A nanobody against pyridoxamine 5'-phosphate oxidase

An arginine on a beta strand, with an isoleucine and a leucine right behind it, marked this site on pyridoxamine 5'-phosphate oxidase from Gammaproteobacteria. Nearby ran a helix that mixed acidic and nonpolar side chains. The binder was a nanobody of 119 residues.

The target sequence: MSEFYTPTQRKLQDEYNTRDLADHVAAAIVVDELADPHIEFIVARNMFFLSTVDENGFPSCSYKGGAPGFIRILNPNTLVFPNYDGNGMFMSQGNIAATSKVGLLFINFEVPQRIRLRGTAKLLHDGPMVESYPGALTVTEISIEKVWINCARYVHRMEPKGGLSSFLPREDGTYKIAPWKRIDVLQEGITKSERKEAEAIGLITLEEYAEMEALGEVK

The starting nanobody: EVQLVESGGGLVQPGGSLRLSCAASGRISIGLTMGWFRQAPGQEREFVALIYLGDGYTDYSDSAKGRFTISRDNAKNTVYLQMNSLKPEDTGVYFCAASHRGLERPSYWGQGTQVTVSS

Modelled complex:
Amino acid sequence: MSEFYTPTQRKLQDEYNTRDLADHVAAAIVVDELADPHIEFIVARNMFFLSTVDENGFPSCSYKGGAPGFIRILNPNTLVFPNYDGNGMFMSQGNIAATSKVGLLFINFEVPQRIRLRGTAKLLHDGPMVESYPGALTVTEISIEKVWINCARYVHRMEPKGGLSSFLPREDGTYKIAPWKRIDVLQEGITKSERKEAEAIGLITLEEYAEMEALGEVK
Amino acid sequence: EVQLVESGGGLVQPGGSLRLSCAASGRISIGLTMGWFRQAPGQEREFVALIYLGDGYTDYSDSAKGRFTISRDNAKNTVYLQMNSLKPEDTGVYFCAASHRGLERPSYWGQGTQVTVSS
């Protein structure tokens, strides 16, 4: 019993008479290591969605952005990506540390295609791999268990409007201060050097921040 | 569908330097890992260095670390191996290699370029 499908998924396949189709599809597209087309697609992404599960069984879905190439394929069963500075909540990282199972969705909106991947993740907190990603706090390493190309039938065709986020870390590992760290009521919760930078640029109110977000002008 | 052409090999005295080049053509993507292996007579090819074209991540064998530097020129699809403080044991044929799947099992190889370190 090689199980890409769970018993409940199988029950639904039987109820809707799709079991034979599901078996043929899995045999055709589901593999347990990356092939060259998967790698070519994945490494070209500047973002993906990361799914994790907390200790209470709730799923989380997170956007992970980076420059193309920020996802590294170490071998056909292992990929890594950096965890950049964030809002201090550590949602995805905490879930990985506690439950380890992850799902990734890679998607291309310009030429609609998507690849799904699942595996077991761990965090690297120090060492050469972390040091090789300027600005990274940690690195997520994924042992890949299954990868498959999903049908892109409902993926809307879109074009990027702008370039990469200016908030990606610089080559020296420093960051542009996040606009939310300039919010006046949050100043007690950030570092002294961050507070100095926020004050130098100019503090903003929560209302001003919300207006900037509504206009797509948070830079 | 990647072709690799090495250059820059030659004869050099111990302690000297050489710079190898590897020009790639064909289907080049940022997911390509490129690197160098070397082979002394009667020996198996051994890993020397790699560079990931995506973000420039590099790794080195223990014997290369500190003496050799791998780098890239994306505009020319070319990877370089700067070899300093060369020793007689560095003698061999240096092969450029590439793969989209890491360099554990390279998919593409160049023809090789001879490096000889002797007085």

Every structure here was a model, and every gain, loss or tie in binding was computed rather than measured. Residues were numbered sequentially along each chain, not by an antibody scheme. Each mutant was made from the best design so far, the working design, and compared with it. At the outset that was the starting nanobody, which could not be placed on the target with confidence.

We begin with Y52N/D55T, in the binder's CDR2, which scored below the working design in predicted binding. It swapped an aromatic ring for a small amide and removed a negative charge. Neither version had a reliable pose, so no contact could explain the drop, and neither substitution could be blamed alone.

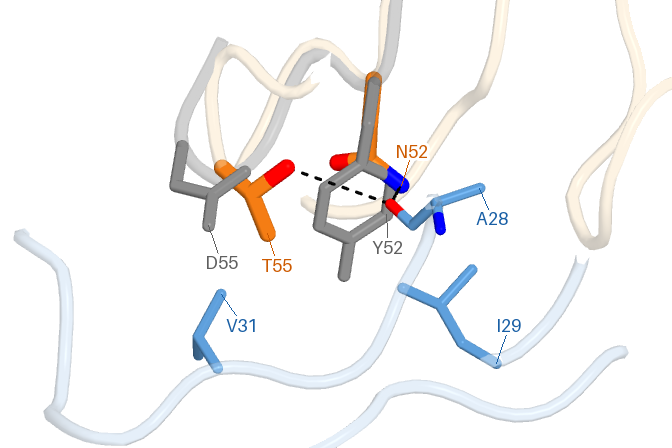
Y52N/D55T near target Ala28, Ile29 and Val31, with the old binder laid onto the new pose, old side chains in gray, new ones in orange and target residues in blue. The close-ups each come from a single predicted structure, whose polar contacts are dashed; the text counts only contacts that most of the models share.

With D55T/E104L, computed binding went down. This pair removed an acid from CDR2 and replaced another, in CDR3, with a nonpolar leucine. The nanobody's placement remained uncertain.

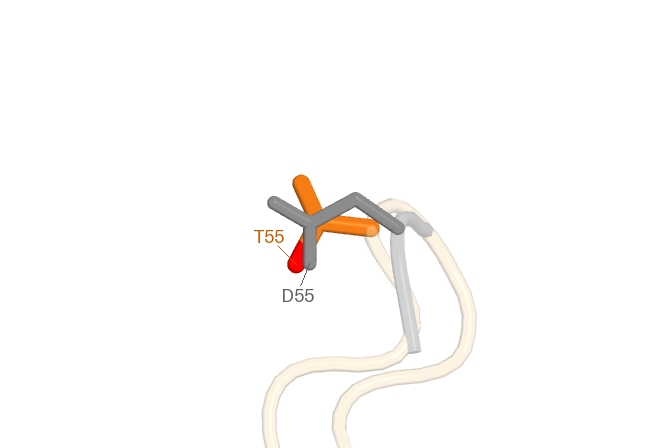
D55T, with the old binder laid onto the new pose and no target residue near enough to draw.

Y52K was expected to be a weaker binder. A flexible, positively charged chain took the place of the ring, and again there was no trustworthy interface to inspect.

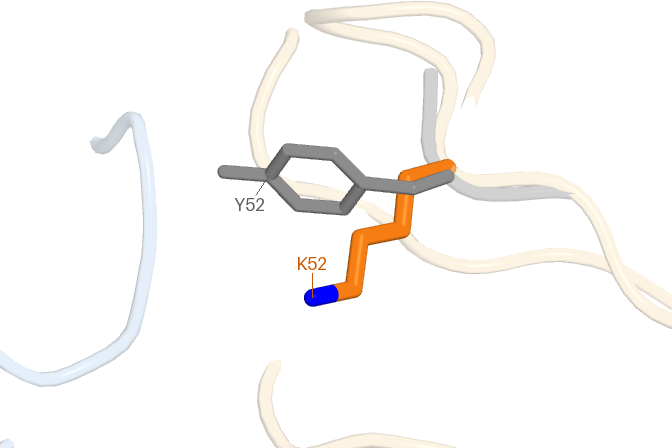
Y52K, with the old binder laid onto the new pose and no target residue within drawing range.

R27I/Y52Q scored below the working design in the prediction. It took a positive charge out of CDR1 and put a neutral amide at position 52. With the pose unresolved, their effects could not be separated.

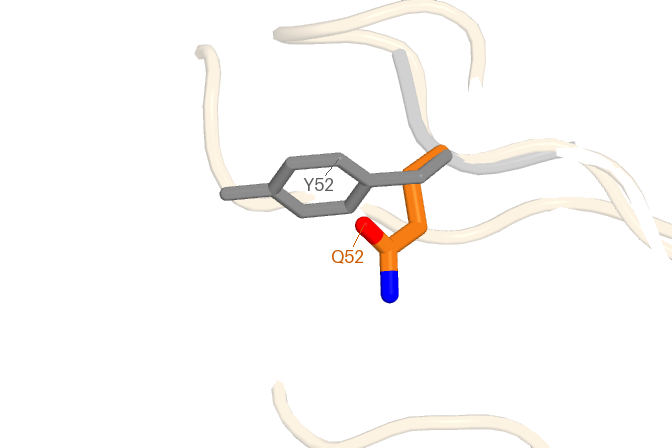
Y52Q, with the old binder laid onto the new pose and no target residue close enough to show.

Y52D lowered computed binding, and the model still settled on no pose. Amides, a base and now an acid had all appeared at position 52 in losing mutants, a hint that a polar side chain was a poor substitute for the ring.

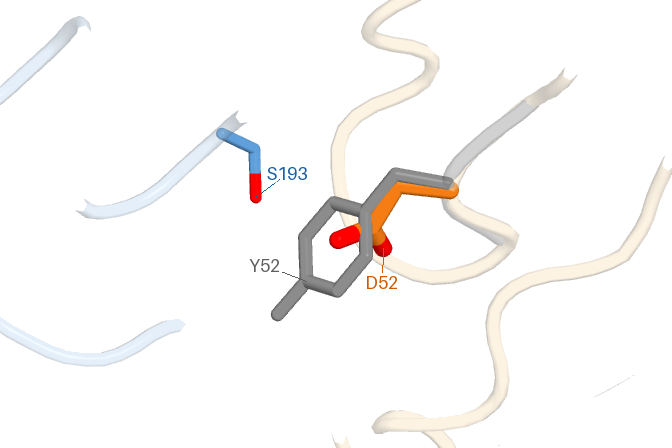
Y52D near target Ser193, with the old binder laid onto the new pose.

For G54R, predicted binding went down. Arginine added bulk and charge to CDR2 where glycine had allowed backbone freedom, but without a dependable pose the cause stayed unknown. The starting nanobody remained the working design.

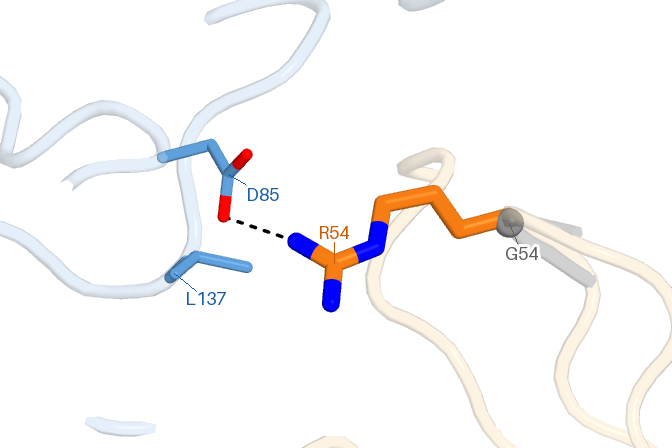
G54R near target Asp85 and Leu137, with the old binder laid onto the new pose.

S29T/H100Y was expected to be a stronger binder, and it became the working design. Now there was an interface to read. The binder's Thr29, in CDR1, lay against target Glu40, and its Tyr100, in CDR3, rested on target Ile39. Both new side chains offered more nonpolar surface, which plausibly helped seat the loops on the helix, although the credit belonged to the pair.

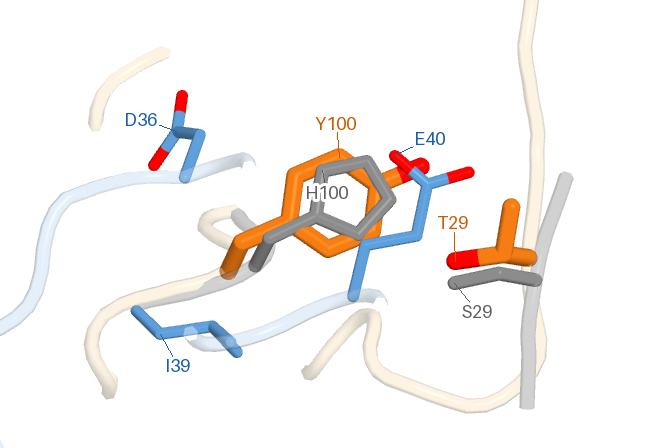
S29T/H100Y with target Asp36, Ile39 and Glu40.

Y52F sent computed binding sharply up and was carried forward. The binder's Tyr52 had touched target Gly69 and Arg72 and made a hydrogen bond to the backbone of Ile71. Without the hydroxyl, Phe52 lay along the strand, against Arg72, Ile73 and Leu74. Other contacts appeared too: binder Ile30 with target Ala44, Tyr100 with Glu40, and Arg101 with Asp36. Giving up a hydrogen bond had apparently let the ring find a better nonpolar seat, and the other loops settle with it.

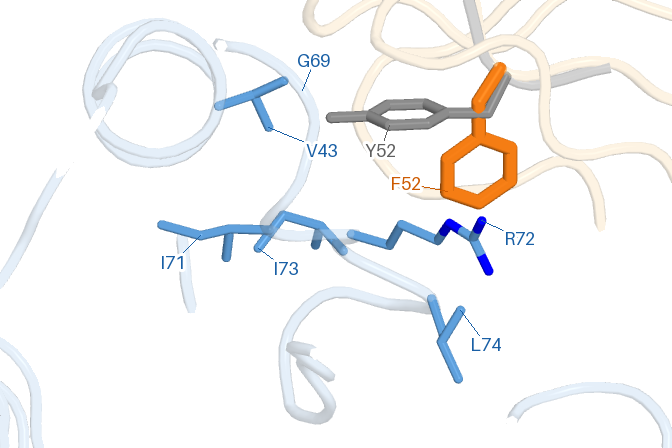
Y52F with target Val43, Gly69, Ile71, Arg72, Ile73 and Leu74.

Y100Q/R101L was expected to be a much weaker binder. In the working design, Tyr100 covered target Asp36, Ile39 and Glu40. The binder's Arg101 formed a salt bridge with target Glu33, hydrogen-bonded to the Leu34 backbone and leaned on Asp36 and Pro76. The mutant had no reliable pose. Removing both a ring and a positive charge probably left CDR3 with little hold on this acidic patch.

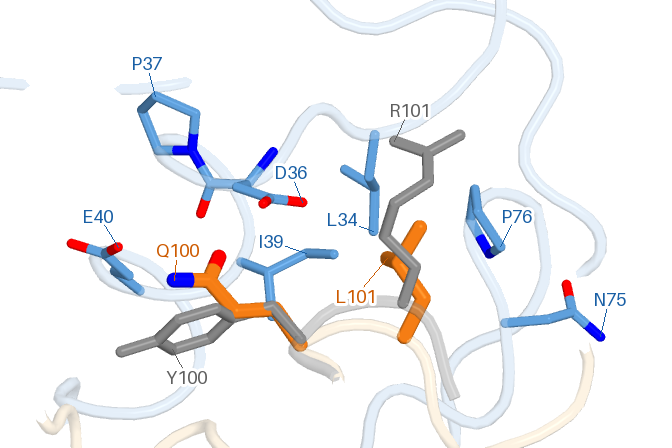
Y100Q/R101L laid onto the earlier design's pose, with target Leu34, Asp36, Pro37, Ile39, Glu40, Asn75 and Pro76.

With I30S, in CDR1, predicted binding fell steeply. The binder's Ile30 had nestled against target Val43, Ala44 and Pro68, all nonpolar. Serine was presumably too short and too polar to fill that space, and this one substitution was enough to make the whole pose uncertain.

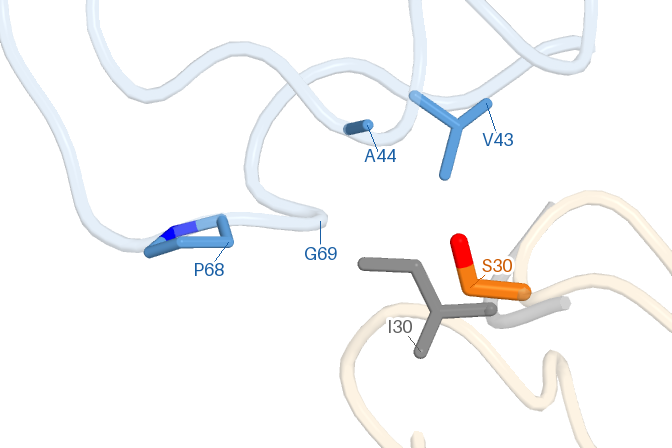
I30S with target Val43, Ala44, Pro68 and Gly69.

Y100Q on its own scored below the working design in computed binding. Glutamine still touched target Asp36 and Glu40, and even hydrogen-bonded to Glu40, but it lost Ile39. The binder's Phe52 shifted from Ile73 and Leu74 toward Val43 and Gly69, and Arg101 lost its bridge to Glu33. A new hydrogen bond evidently did not repay the loss of the ring. The milder drop also suggested that R101L had added to the damage in the double mutant.

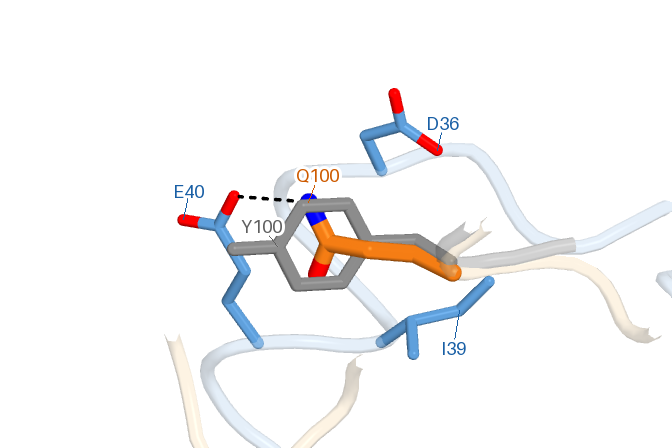
Y100Q with target Asp36, Ile39 and Glu40.

Y57F left computed binding about level, and Tyr57 stayed. Either ring at this CDR2 position rested on target Arg72 and Ser132, so the hydroxyl seemed to contribute little.

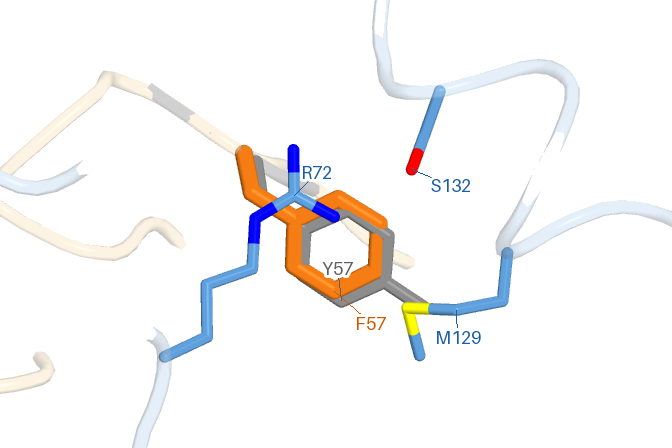
Y57F with target Arg72, Met129 and Ser132.

G31A raised predicted binding and joined the working design. The binder's Gly31, in CDR1, had only grazed target Ile39 and Val43, whereas alanine sat snugly against Ile39, Glu40 and Val43. Its methyl group likely filled a small gap over the helix, a gain that outweighed binder Ile30 losing touch with target Ala44.

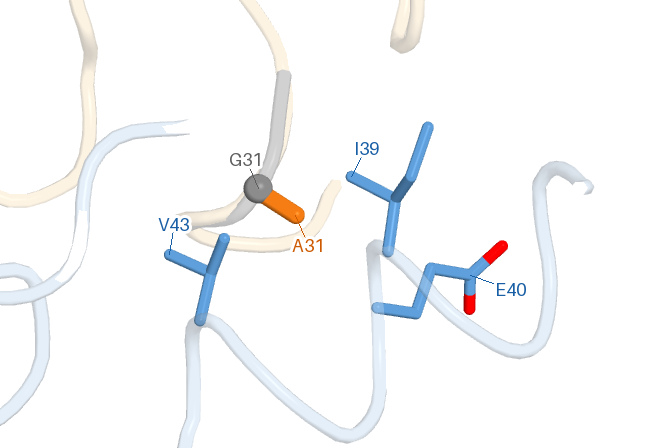
G31A with target Ile39, Glu40 and Val43.

Y100F was expected to bind about as well as the working design, which kept its tyrosine. Phenylalanine covered the same target residues, Asp36, Ile39 and Glu40. Taken with the glutamine result, this pointed to the ring as the useful part of the side chain.

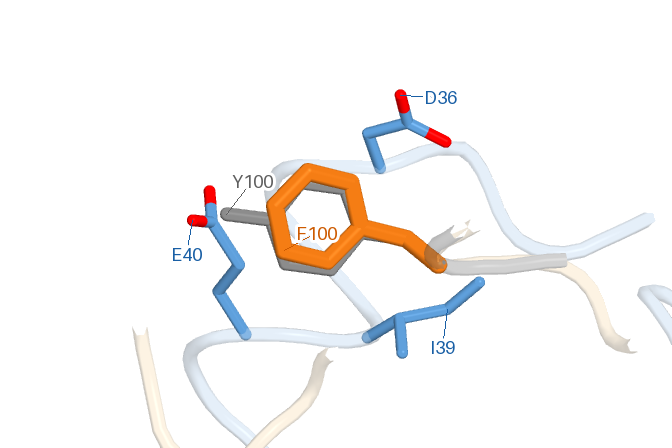
Y100F with target Asp36, Ile39 and Glu40.

Under Y57H, computed binding went down. Histidine still met target Arg72 and Ser132, so the contacts alone did not explain it. Perhaps its smaller, more polar ring lay less favorably against the arginine than the six-membered ring of tyrosine or phenylalanine.

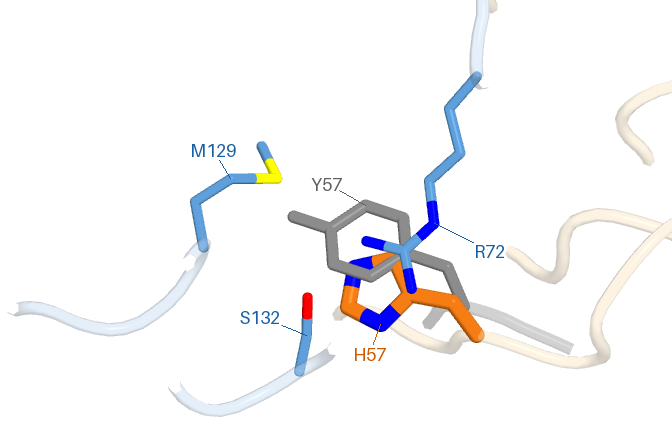
Y57H with target Arg72, Met129 and Ser132.

G102Y, in CDR3, scored far below the working design in predicted binding. The binder's Gly102 had just brushed target Leu74. Tyrosine packed against it, and binder Tyr100 gained a hydrogen bond to target Glu40, so the contacts gave no account of the loss. The loop may have needed glycine's flexibility, or lacked room for so large a side chain.

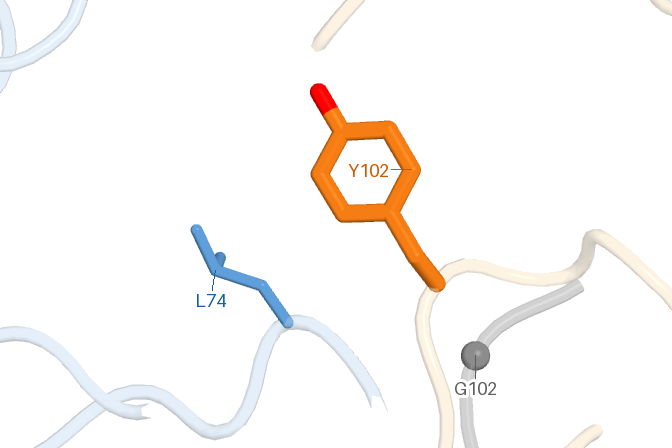
G102Y with target Leu74.

A31G/F52D brought computed binding far down. The binder's Ala31 had sat on target Ile39, Glu40 and Val43, and its Phe52 on Arg72 and Ile73, but the mutant could no longer be placed reliably. An earlier working design with Gly31 had held its pose and differed from this mutant only at position 52, which implicated the aspartate. Even with Arg72 nearby, an acid apparently could not replace the ring's packing.

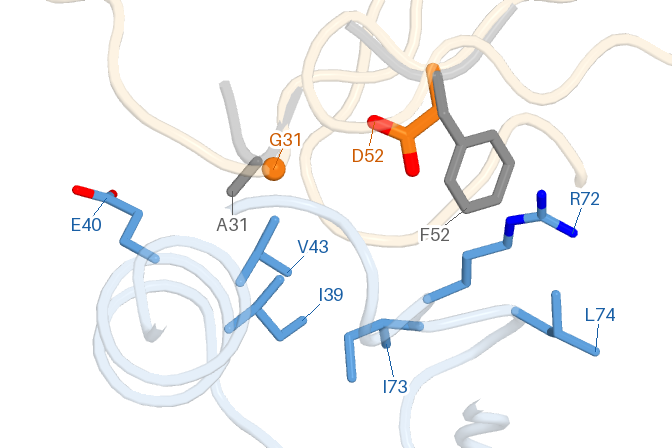
A31G/F52D laid onto the earlier design's pose, with target Ile39, Glu40, Val43, Arg72, Ile73 and Leu74.

R101Y was expected to be a weaker binder. In the working design as it then stood, Arg101 formed its salt bridge with target Asp36 and touched Pro76. Tyrosine packed against Ile73, Asn75 and Pro76, and binder Tyr100 picked up a hydrogen bond to Glu40, but the salt bridge was gone. Beside these acids, a positive charge seemed to be worth more than extra packing.

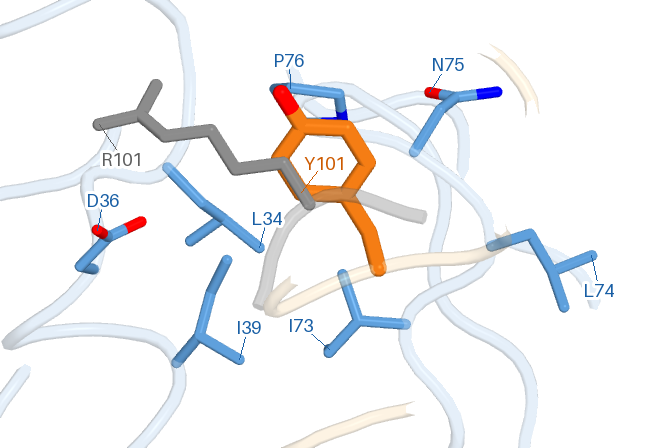
R101Y with target Leu34, Asp36, Ile39, Ile73, Leu74, Asn75 and Pro76.

The best design overall therefore carried S29T/G31A/Y52F/H100Y. It was predicted to be a far stronger binder than the starting nanobody, and its modelled interface was confident.

Its sequence: EVQLVESGGGLVQPGGSLRLSCAASGRITIALTMGWFRQAPGQEREFVALIFLGDGYTDYSDSAKGRFTISRDNAKNTVYLQMNSLKPEDTGVYFCAASYRGLERPSYWGQGTQVTVSS

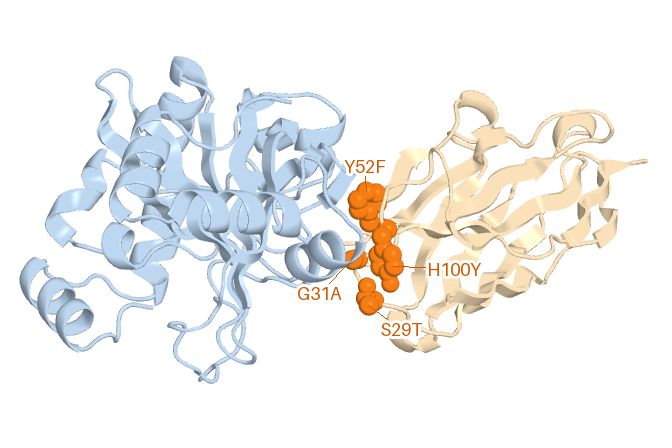
The whole final complex, with the target pale blue, the binder pale orange and the side chains that differ from the start shown as orange spheres.

So what did this target want? On the helix, the predictions favored nonpolar cover of the right size: a bulky aliphatic side chain at binder position 30 against target Val43 and Pro68, an alanine at 31 over Ile39 and Val43, and tyrosine or phenylalanine at 100 across Asp36, Ile39 and Glu40. Along the strand they favored phenylalanine at 52, against Arg72 and Ile73, and either tyrosine or phenylalanine at 57, against Arg72 and Ser132.

Around that core, they favored complementary charges. The binder's Arg101 paired with target Asp36, Arg27 with Glu40, and Asp55 with Arg72, although only Arg101 was tested by a single substitution. Thr29 arrived as half of a pair and had no clear contact in the final model, so its value remained open.

The predictions argued against polar or charged replacements for the packing residues at 30, 52, 57 and 100, against removing the charge at 101, and against a bulky ring in place of Gly102. On this surface, the models favored well-fitted nonpolar side chains, flanked by salt bridges, over an extra hydrogen bond.